Designing a nanobody against an IS110-like transposase domain

The target is the transposase IS110-like N-terminal domain-containing protein from Actinomycetes.

Target sequence: MFYVGIDVHRKRSQVAVIDQDGQVLANRNVPNGVEPILKVIGGLPPGTPAASGAAYGTSWLVELLEDYGFAPHLVHPSRCKVIASARLKNDKAGAAILGQLLRADLLPEA

Starting nanobody, numbered sequentially along the chain: QVQLQESGGGLVQAGGSLRLSCAASGGTDSIDQMGWFRQAPGKEREFVAASLWEADKTYYADSVRGRFTISRDNAKNTVYLEMNSLKPEDTAVYYCAAREGFSPRYSRPSEYDFWGQGTQVTVSS

Computed backbone of the complex, before any changes:
């Protein structure tokens, strides 16, 4: 079982892949877009859950995830102090915490 | 484009050891997973070992577990396969492979996008 955390920024996204034990298997910064994101997550099984922030202008990511068989889970980062703090720390931490909370079934979904 | 170059193959007696190297160049920032495969005459290419770039996680085929060790030197963009207690059955062309992103199907050659040209390992009885 794998879990994806995607922290979308203006031009780029941070993408983390986490296994069932919480180990981070990949955590890469990529340009926004279908192909760059799929290069990181495209090898994962259908139905793999993927967490991302619920923000204006991110519908393209939800469509990408659904089109390629992922299960999107959206969260407002401001509703969770842990997410907000990790995002302020650095990009890798922001993407990883989304995936970790998803793995733990603790993601405060919008 | 990522380019892979193997070295370290050769002839060795059964029970001996060899260390294979795979140097990666060109766009290596995008590589998350590397592996070793081998192909004996008349057989399909088979999985030997794989290593992740982000995590300290390694995978081995059952036939080599305990005898072979995959390792990496990130500063040199190089992956190694240390082969000990070699058997005649280990005779094959060994190929280095790499992919962008992680795949749980690490033993399938079709999951890897970049391949070296191979290095011959021959184990005499």
């Amino acid at each position: 079982m794998f879990y994806v955390g995607i922290d979308v920024h203006r031009k780029r996204s941070q993408v983390a892949v986490i296994d069932q034990d919480g180990q981070v298997l990949a955590n890469r910064n990529v340009p926004n877009g279908v192909e760059p994101i799929l290069k990181v997550i495209g090898g994962l099984p259908p139905g793999t859950p993927a967490a991302s922030g619920a923000a204006y202008g991110t519908s393209w990511l939800v469509e990408l995830l659904e089109d390629y068989g992922f299960a999107p889970h959206l969260v407002h980062p401001s509703r969770c102090k842990v997410i907000a703090s990790a995002r302020l720390k650095n990009d890798k931490a922001g993407a990883a915490i989304l995936g970790q909370l998803l793995r733990a079934d603790l993601l405060p979904e919008a | 484009q990522v380019q892979l170059q193997e070295s370290g193959g050769g002839l060795v007696q059964a029970g001996g050891s060899l260390r294979l190297s795979c140097a990666a160049s060109g766009g290596t920032d995008s590589i998350d997973q590397m592996g070793w495969f081998r192909q004996a005459p008349g057989k399909e290419r088979e999985f030997v070992a794989a290593s992740l770039w982000e995590a300290d996680k390694t995978y081995y085929a059952d036939s080599v577990r305990g005898r072979f060790t995959i390792s990496r030197d990130n500063a040199k963009n190089t992956v190694y396969l240390e082969m000990n207690s070699l058997k005649p059955e280990d005779t094959a062309v060994y190929y280095c492979a790499a992919r962008e992103g992680f795949s749980p199907r690490y033993s399938r050659p079709s999951e890897y996008d970049f391949w070296g040209q191979g290095t011959q390992v021959t184990v005499s009885s």

Every structure and outcome here is a computer model's prediction, and none has been measured in a lab.

What happens when the nanobody takes L52V in CDR2 and E100S in CDR3? Predicted affinity is higher. The smaller valine still rests against the target's L25, while serine gives up the glutamate's salt bridge to the target's K39 but stays in contact with it. That bridge appears dispensable, though neither mutation can be credited separately. Both carry forward.

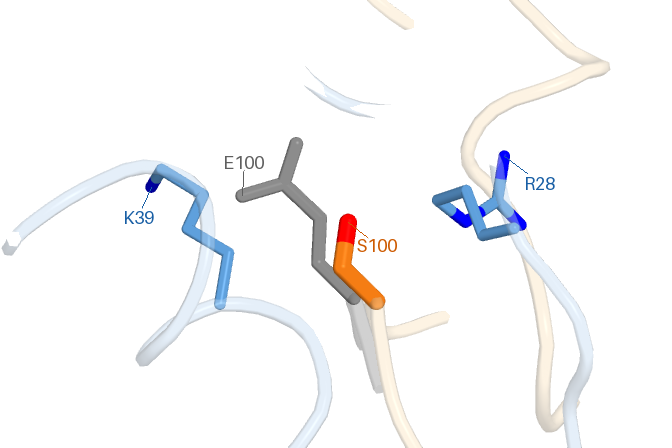
E100S near the target's R28 and K39, with the old side chain in gray, the new one in orange and target residues in blue. The close-ups each come from a single predicted structure, whose polar contacts are dashed; the text goes by what most predictions agree on, which may be fewer bonds.

How does P104V in CDR3 fare? It is predicted to bind more tightly, and it joins the best design so far. Proline touched the target's F2, whereas valine touches both F2 and P45 and makes a backbone hydrogen bond with G43. Proline has no amide hydrogen to donate, so freeing that group may explain the gain. Elsewhere, the nanobody's D56 gains a hydrogen bond to the target's Q23 and its K57 a salt bridge to D21, while its S100 and G101 loosen their hold on K39.

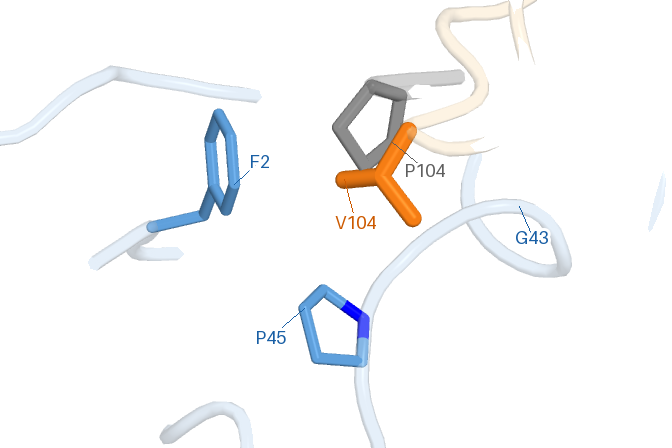
P104V with the target's F2, G43 and P45.

Can histidine stand in for phenylalanine in CDR3, as F102H? The design is far less likely to bind, by the model, which no longer places it on the target with confidence. The phenylalanine lay against the target's F2 and L25. A smaller, more polar ring probably suits that greasy patch poorly, so F102 stays.

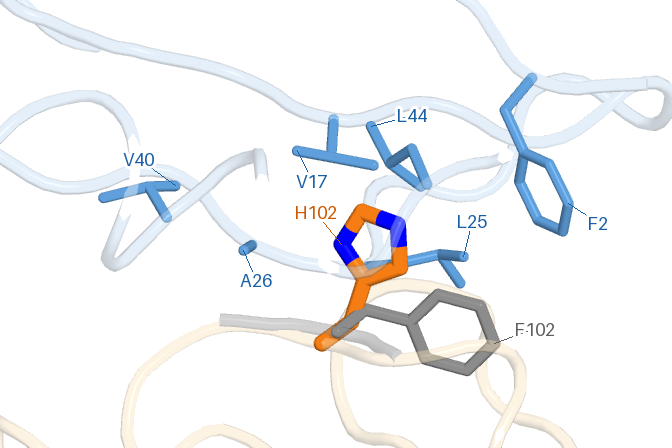
F102H laid onto the earlier design's pose, with the target's F2, V17, L25, A26, V40 and L44.

What about G101N and D113Y, both in CDR3? The pair brings a large predicted loss and leaves no reliable pose. Glycine only grazed the target's A26, K39 and V40, and the aspartate formed a salt bridge with K39. An asparagine side chain may not fit where glycine sat, but this round cannot separate that from the change at 113. Both are dropped.

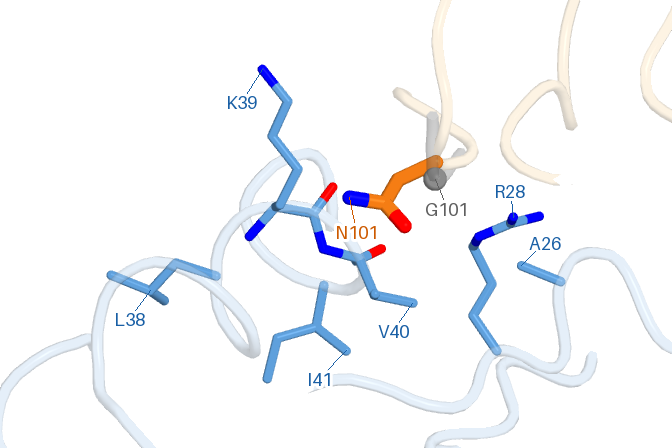
G101N laid onto the earlier design's pose, with the target's A26, R28, L38, K39, V40 and I41.

What does one more carbon do in CDR3, with V104L? Predicted affinity is much lower, and valine stays. Leucine keeps the same contacts with the target's F2, P45 and G43, and the nanobody's K57 loses its bridge to D21 while other contacts appear. The contacts do not explain so large a drop. Perhaps the compact, beta-branched valine holds the loop in a better shape.

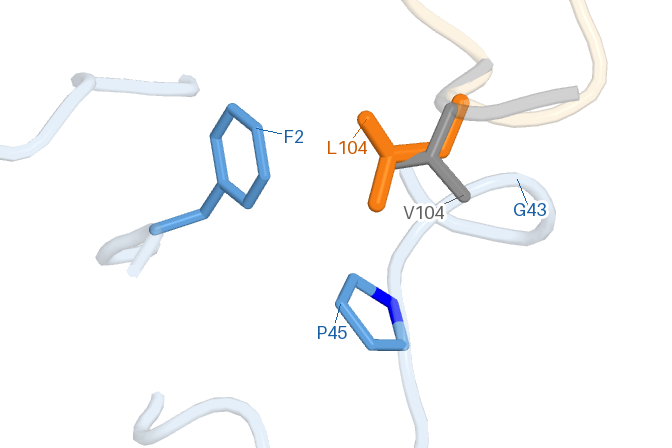
V104L with the target's F2, G43 and P45.

Do the charge-preserving CDR3 mutations R99K and D113E matter? Predicted affinity is about the same. Lysine brushes the target's K39 as arginine did, and glutamate keeps the salt bridge to it. The pair seems tolerated, but the best design so far stands.

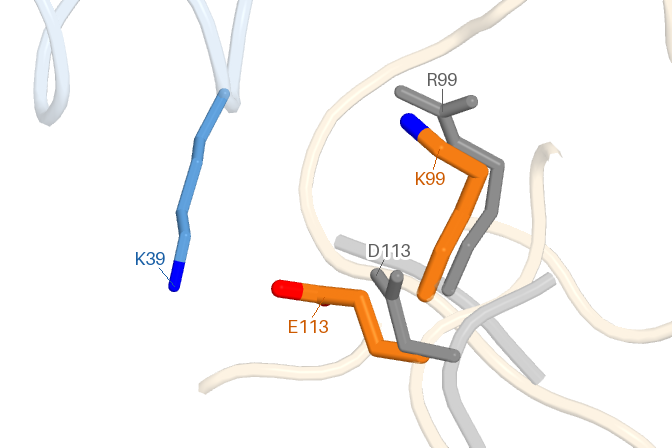
D113E and R99K with the target's K39.

How do two aromatic residues in CDR3, S100Y and D113W, compare? The model sees no real difference, and neither is kept. Serine only skimmed the target's R28 and K39, and now both new rings lean on K39, with the salt bridge from 113 gone. Ring contacts along the lysine may make up for it. This also suggests that losing the bridge was not the whole problem with G101N and D113Y.

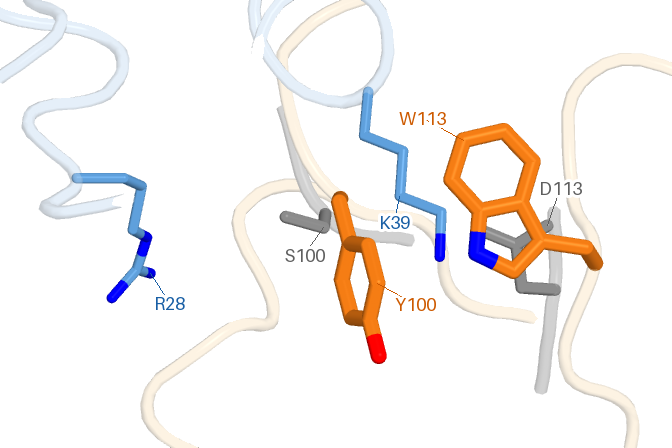
S100Y and D113W with the target's R28 and K39.

What comes of S103T in CDR3? Predicted binding holds level, and serine remains. Threonine sits against the target's G43 just as serine did, keeping a hydroxyl and apparently finding room for its extra methyl group.

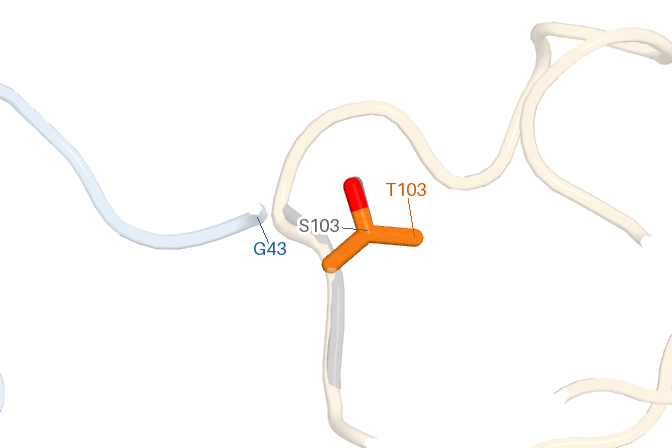
S103T with the target's G43.

Does D56T in CDR2 make a difference? It yields neither a predicted gain nor a loss. Threonine keeps the backbone hydrogen bond to the target's Q23 and adds another hydrogen bond to the same residue. Such a bond may merely replace one to water, and the mutation is not carried forward.

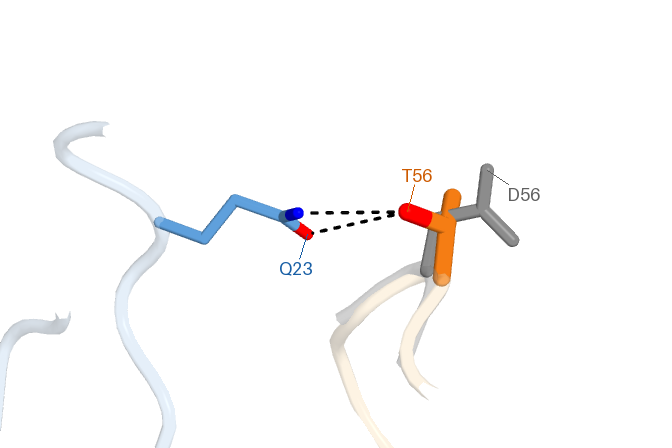
D56T with the target's Q23.

And E54T, in the same loop? Predicted affinity is essentially unchanged. Glutamate made only glancing contact with the target's V24, while threonine hydrogen bonds to its backbone. The added polar contact seems to count for little, so E54 stays.

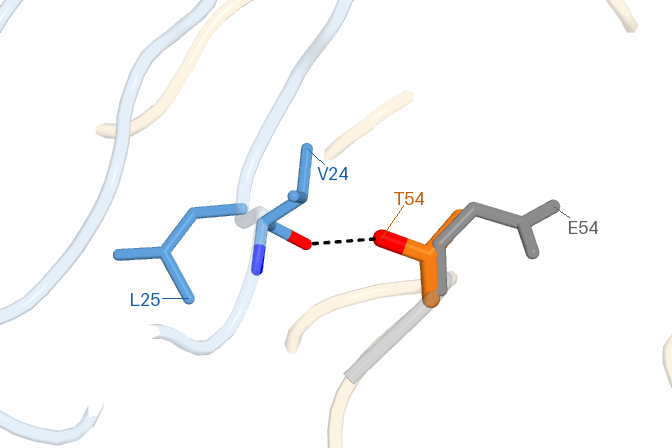
E54T with the target's V24 and L25.

What follows from D32Y in CDR1 together with S100I in CDR3? They are predicted to destabilize the complex severely. Tyrosine lies along the target's A26, N27 and R28 and hydrogen bonds to the N27 backbone, but the aspartate's salt bridge to R28 is gone. Isoleucine presses on R28, which also loses a hydrogen bond from the nanobody's D29. Since position 100 accepted tyrosine earlier, the lost charge pairing is a plausible cause, although isoleucine could contribute. Neither is kept.

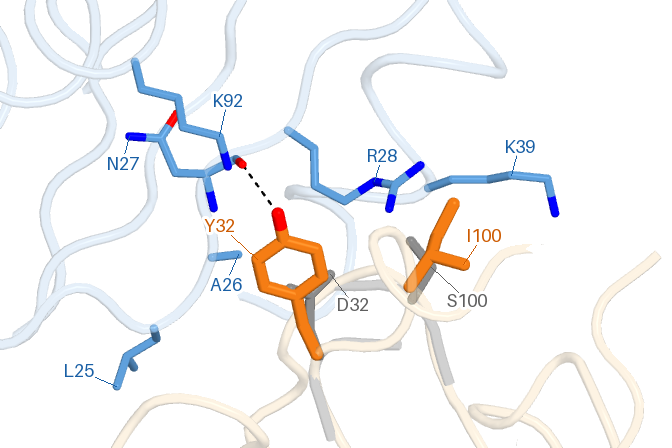
D32Y and S100I with the target's L25, A26, N27, R28, K39 and K92.

Where does S30P in CDR1 leave things? The design is about as likely to bind as before, by the model. Proline meets the target's R28 more fully than serine did, but the nanobody's D29 loses its backbone hydrogen bond to that arginine. The effects may cancel, and serine is retained.

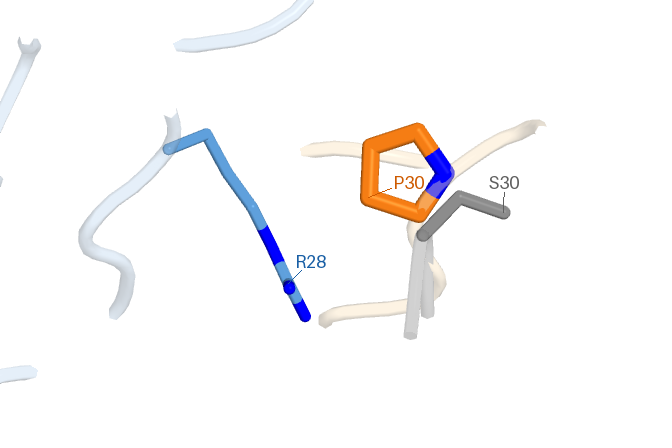
S30P with the target's R28.

How does R99M in CDR3 turn out? It is predicted to bind much more weakly. Arginine only brushed the target's K39, methionine has no lasting target contact, and the nanobody's D56 loses its hydrogen bond to Q23. That seems too little to account for the drop. Since lysine was tolerated alongside D113E, a positive charge here may help organize the loop. R99 stays.

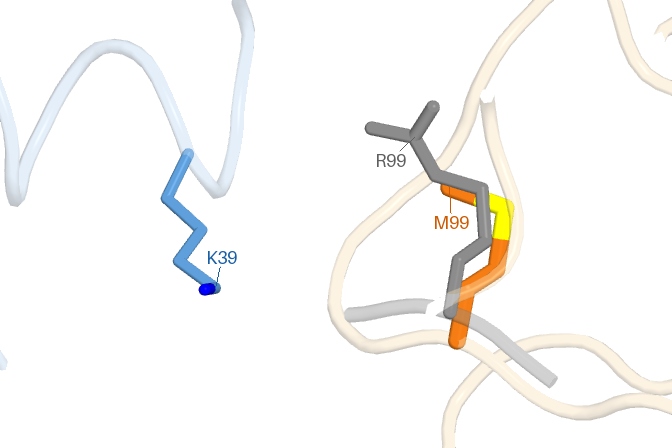
R99M with the target's K39.

What do the neighboring CDR3 mutations S103L and V104Y do? Predicted affinity falls sharply, and both are discarded. Leucine largely loses serine's contact with the target's G43. Tyrosine keeps valine's contacts and spreads onto G43 and L44, while the nanobody's CDR2 loses its bonds to Q23 and D21. The blame cannot be divided, but as with V104L, extra bulk here may disturb the overall fit.

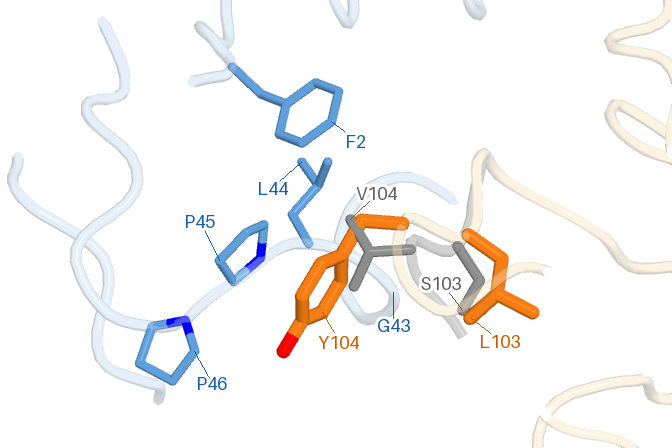
V104Y and S103L with the target's F2, G43, L44, P45 and P46.

What is the effect of I31R in CDR1? It is a predicted gain, and it carries forward. Isoleucine hardly reached the target's R28, and arginine makes no consistent target contact, so the benefit is probably indirect. The loop appears to resettle: the nanobody's T28 takes over from D29 in hydrogen bonding to the target's R28, and D29 now rests against that arginine. The nanobody's K57 also meets the target's L25 and lets go of D21.

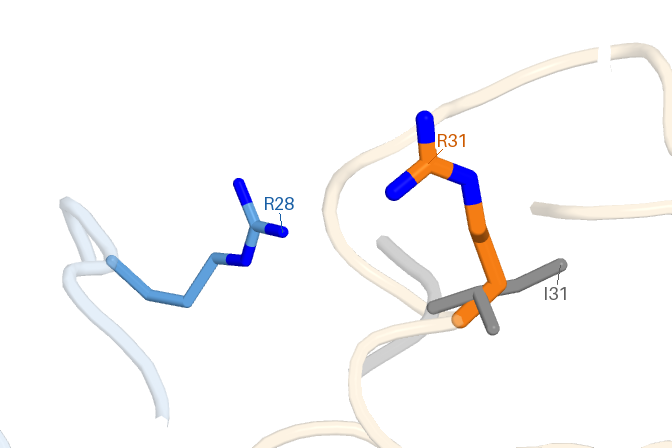
I31R with the target's R28.

What happens with S103A in CDR3? The design is predicted to bind more weakly, so serine stays. Alanine keeps only faint contact with the target's G43. The nanobody also loses its hydrogen bonds from R105 to G42 and from D56 to Q23, along with D29's contact with R28. Because threonine was tolerated, the hydroxyl may help hold this stretch in place.

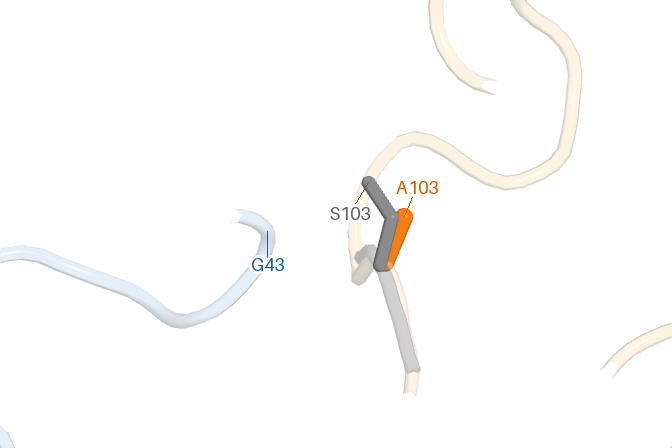
S103A with the target's G43.

The best design overall carries I31R, L52V, E100S and P104V. By the model, it is far more likely to bind than the starting nanobody, and its interface is predicted with confidence.

Final sequence: QVQLQESGGGLVQAGGSLRLSCAASGGTDSRDQMGWFRQAPGKEREFVAASVWEADKTYYADSVRGRFTISRDNAKNTVYLEMNSLKPEDTAVYYCAARSGFSVRYSRPSEYDFWGQGTQVTVSS

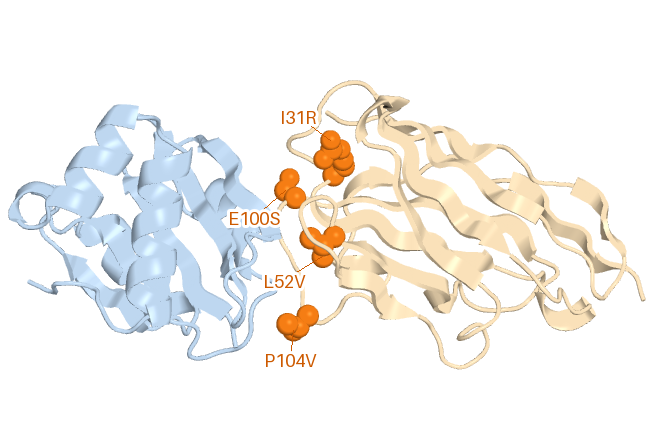
The whole final complex, with the target in pale blue, the nanobody in pale orange and side chains that differ from the start as orange spheres.

The predictions favor a binder that covers the target's hydrophobic F2, L25 and P45 with closely fitted side chains. In this nanobody, that means phenylalanine at 102, valine at 104 with its backbone bonded to the target's G43, and a small hydroxyl-bearing residue at 103. Around that core, they favor keeping a positive charge at 99, an aspartate at 32 facing the target's R28, arginine over isoleucine at 31 and probably glycine at 101. In CDR2, V52 meets the target's L25 and K57 pairs with D19, though neither was tested alone.

Positions 30, 54, 56, 100 and 113 appear more forgiving, and salt bridges to the target's K39 and D21 seem optional. The predictions argue against histidine at 102, anything bulkier than valine at 104, and removing the charge at 99 or the hydroxyl at 103. They also give little reason to add contacts for their own sake, since extra hydrogen bonds to the target's Q23 and V24 bring no predicted gain.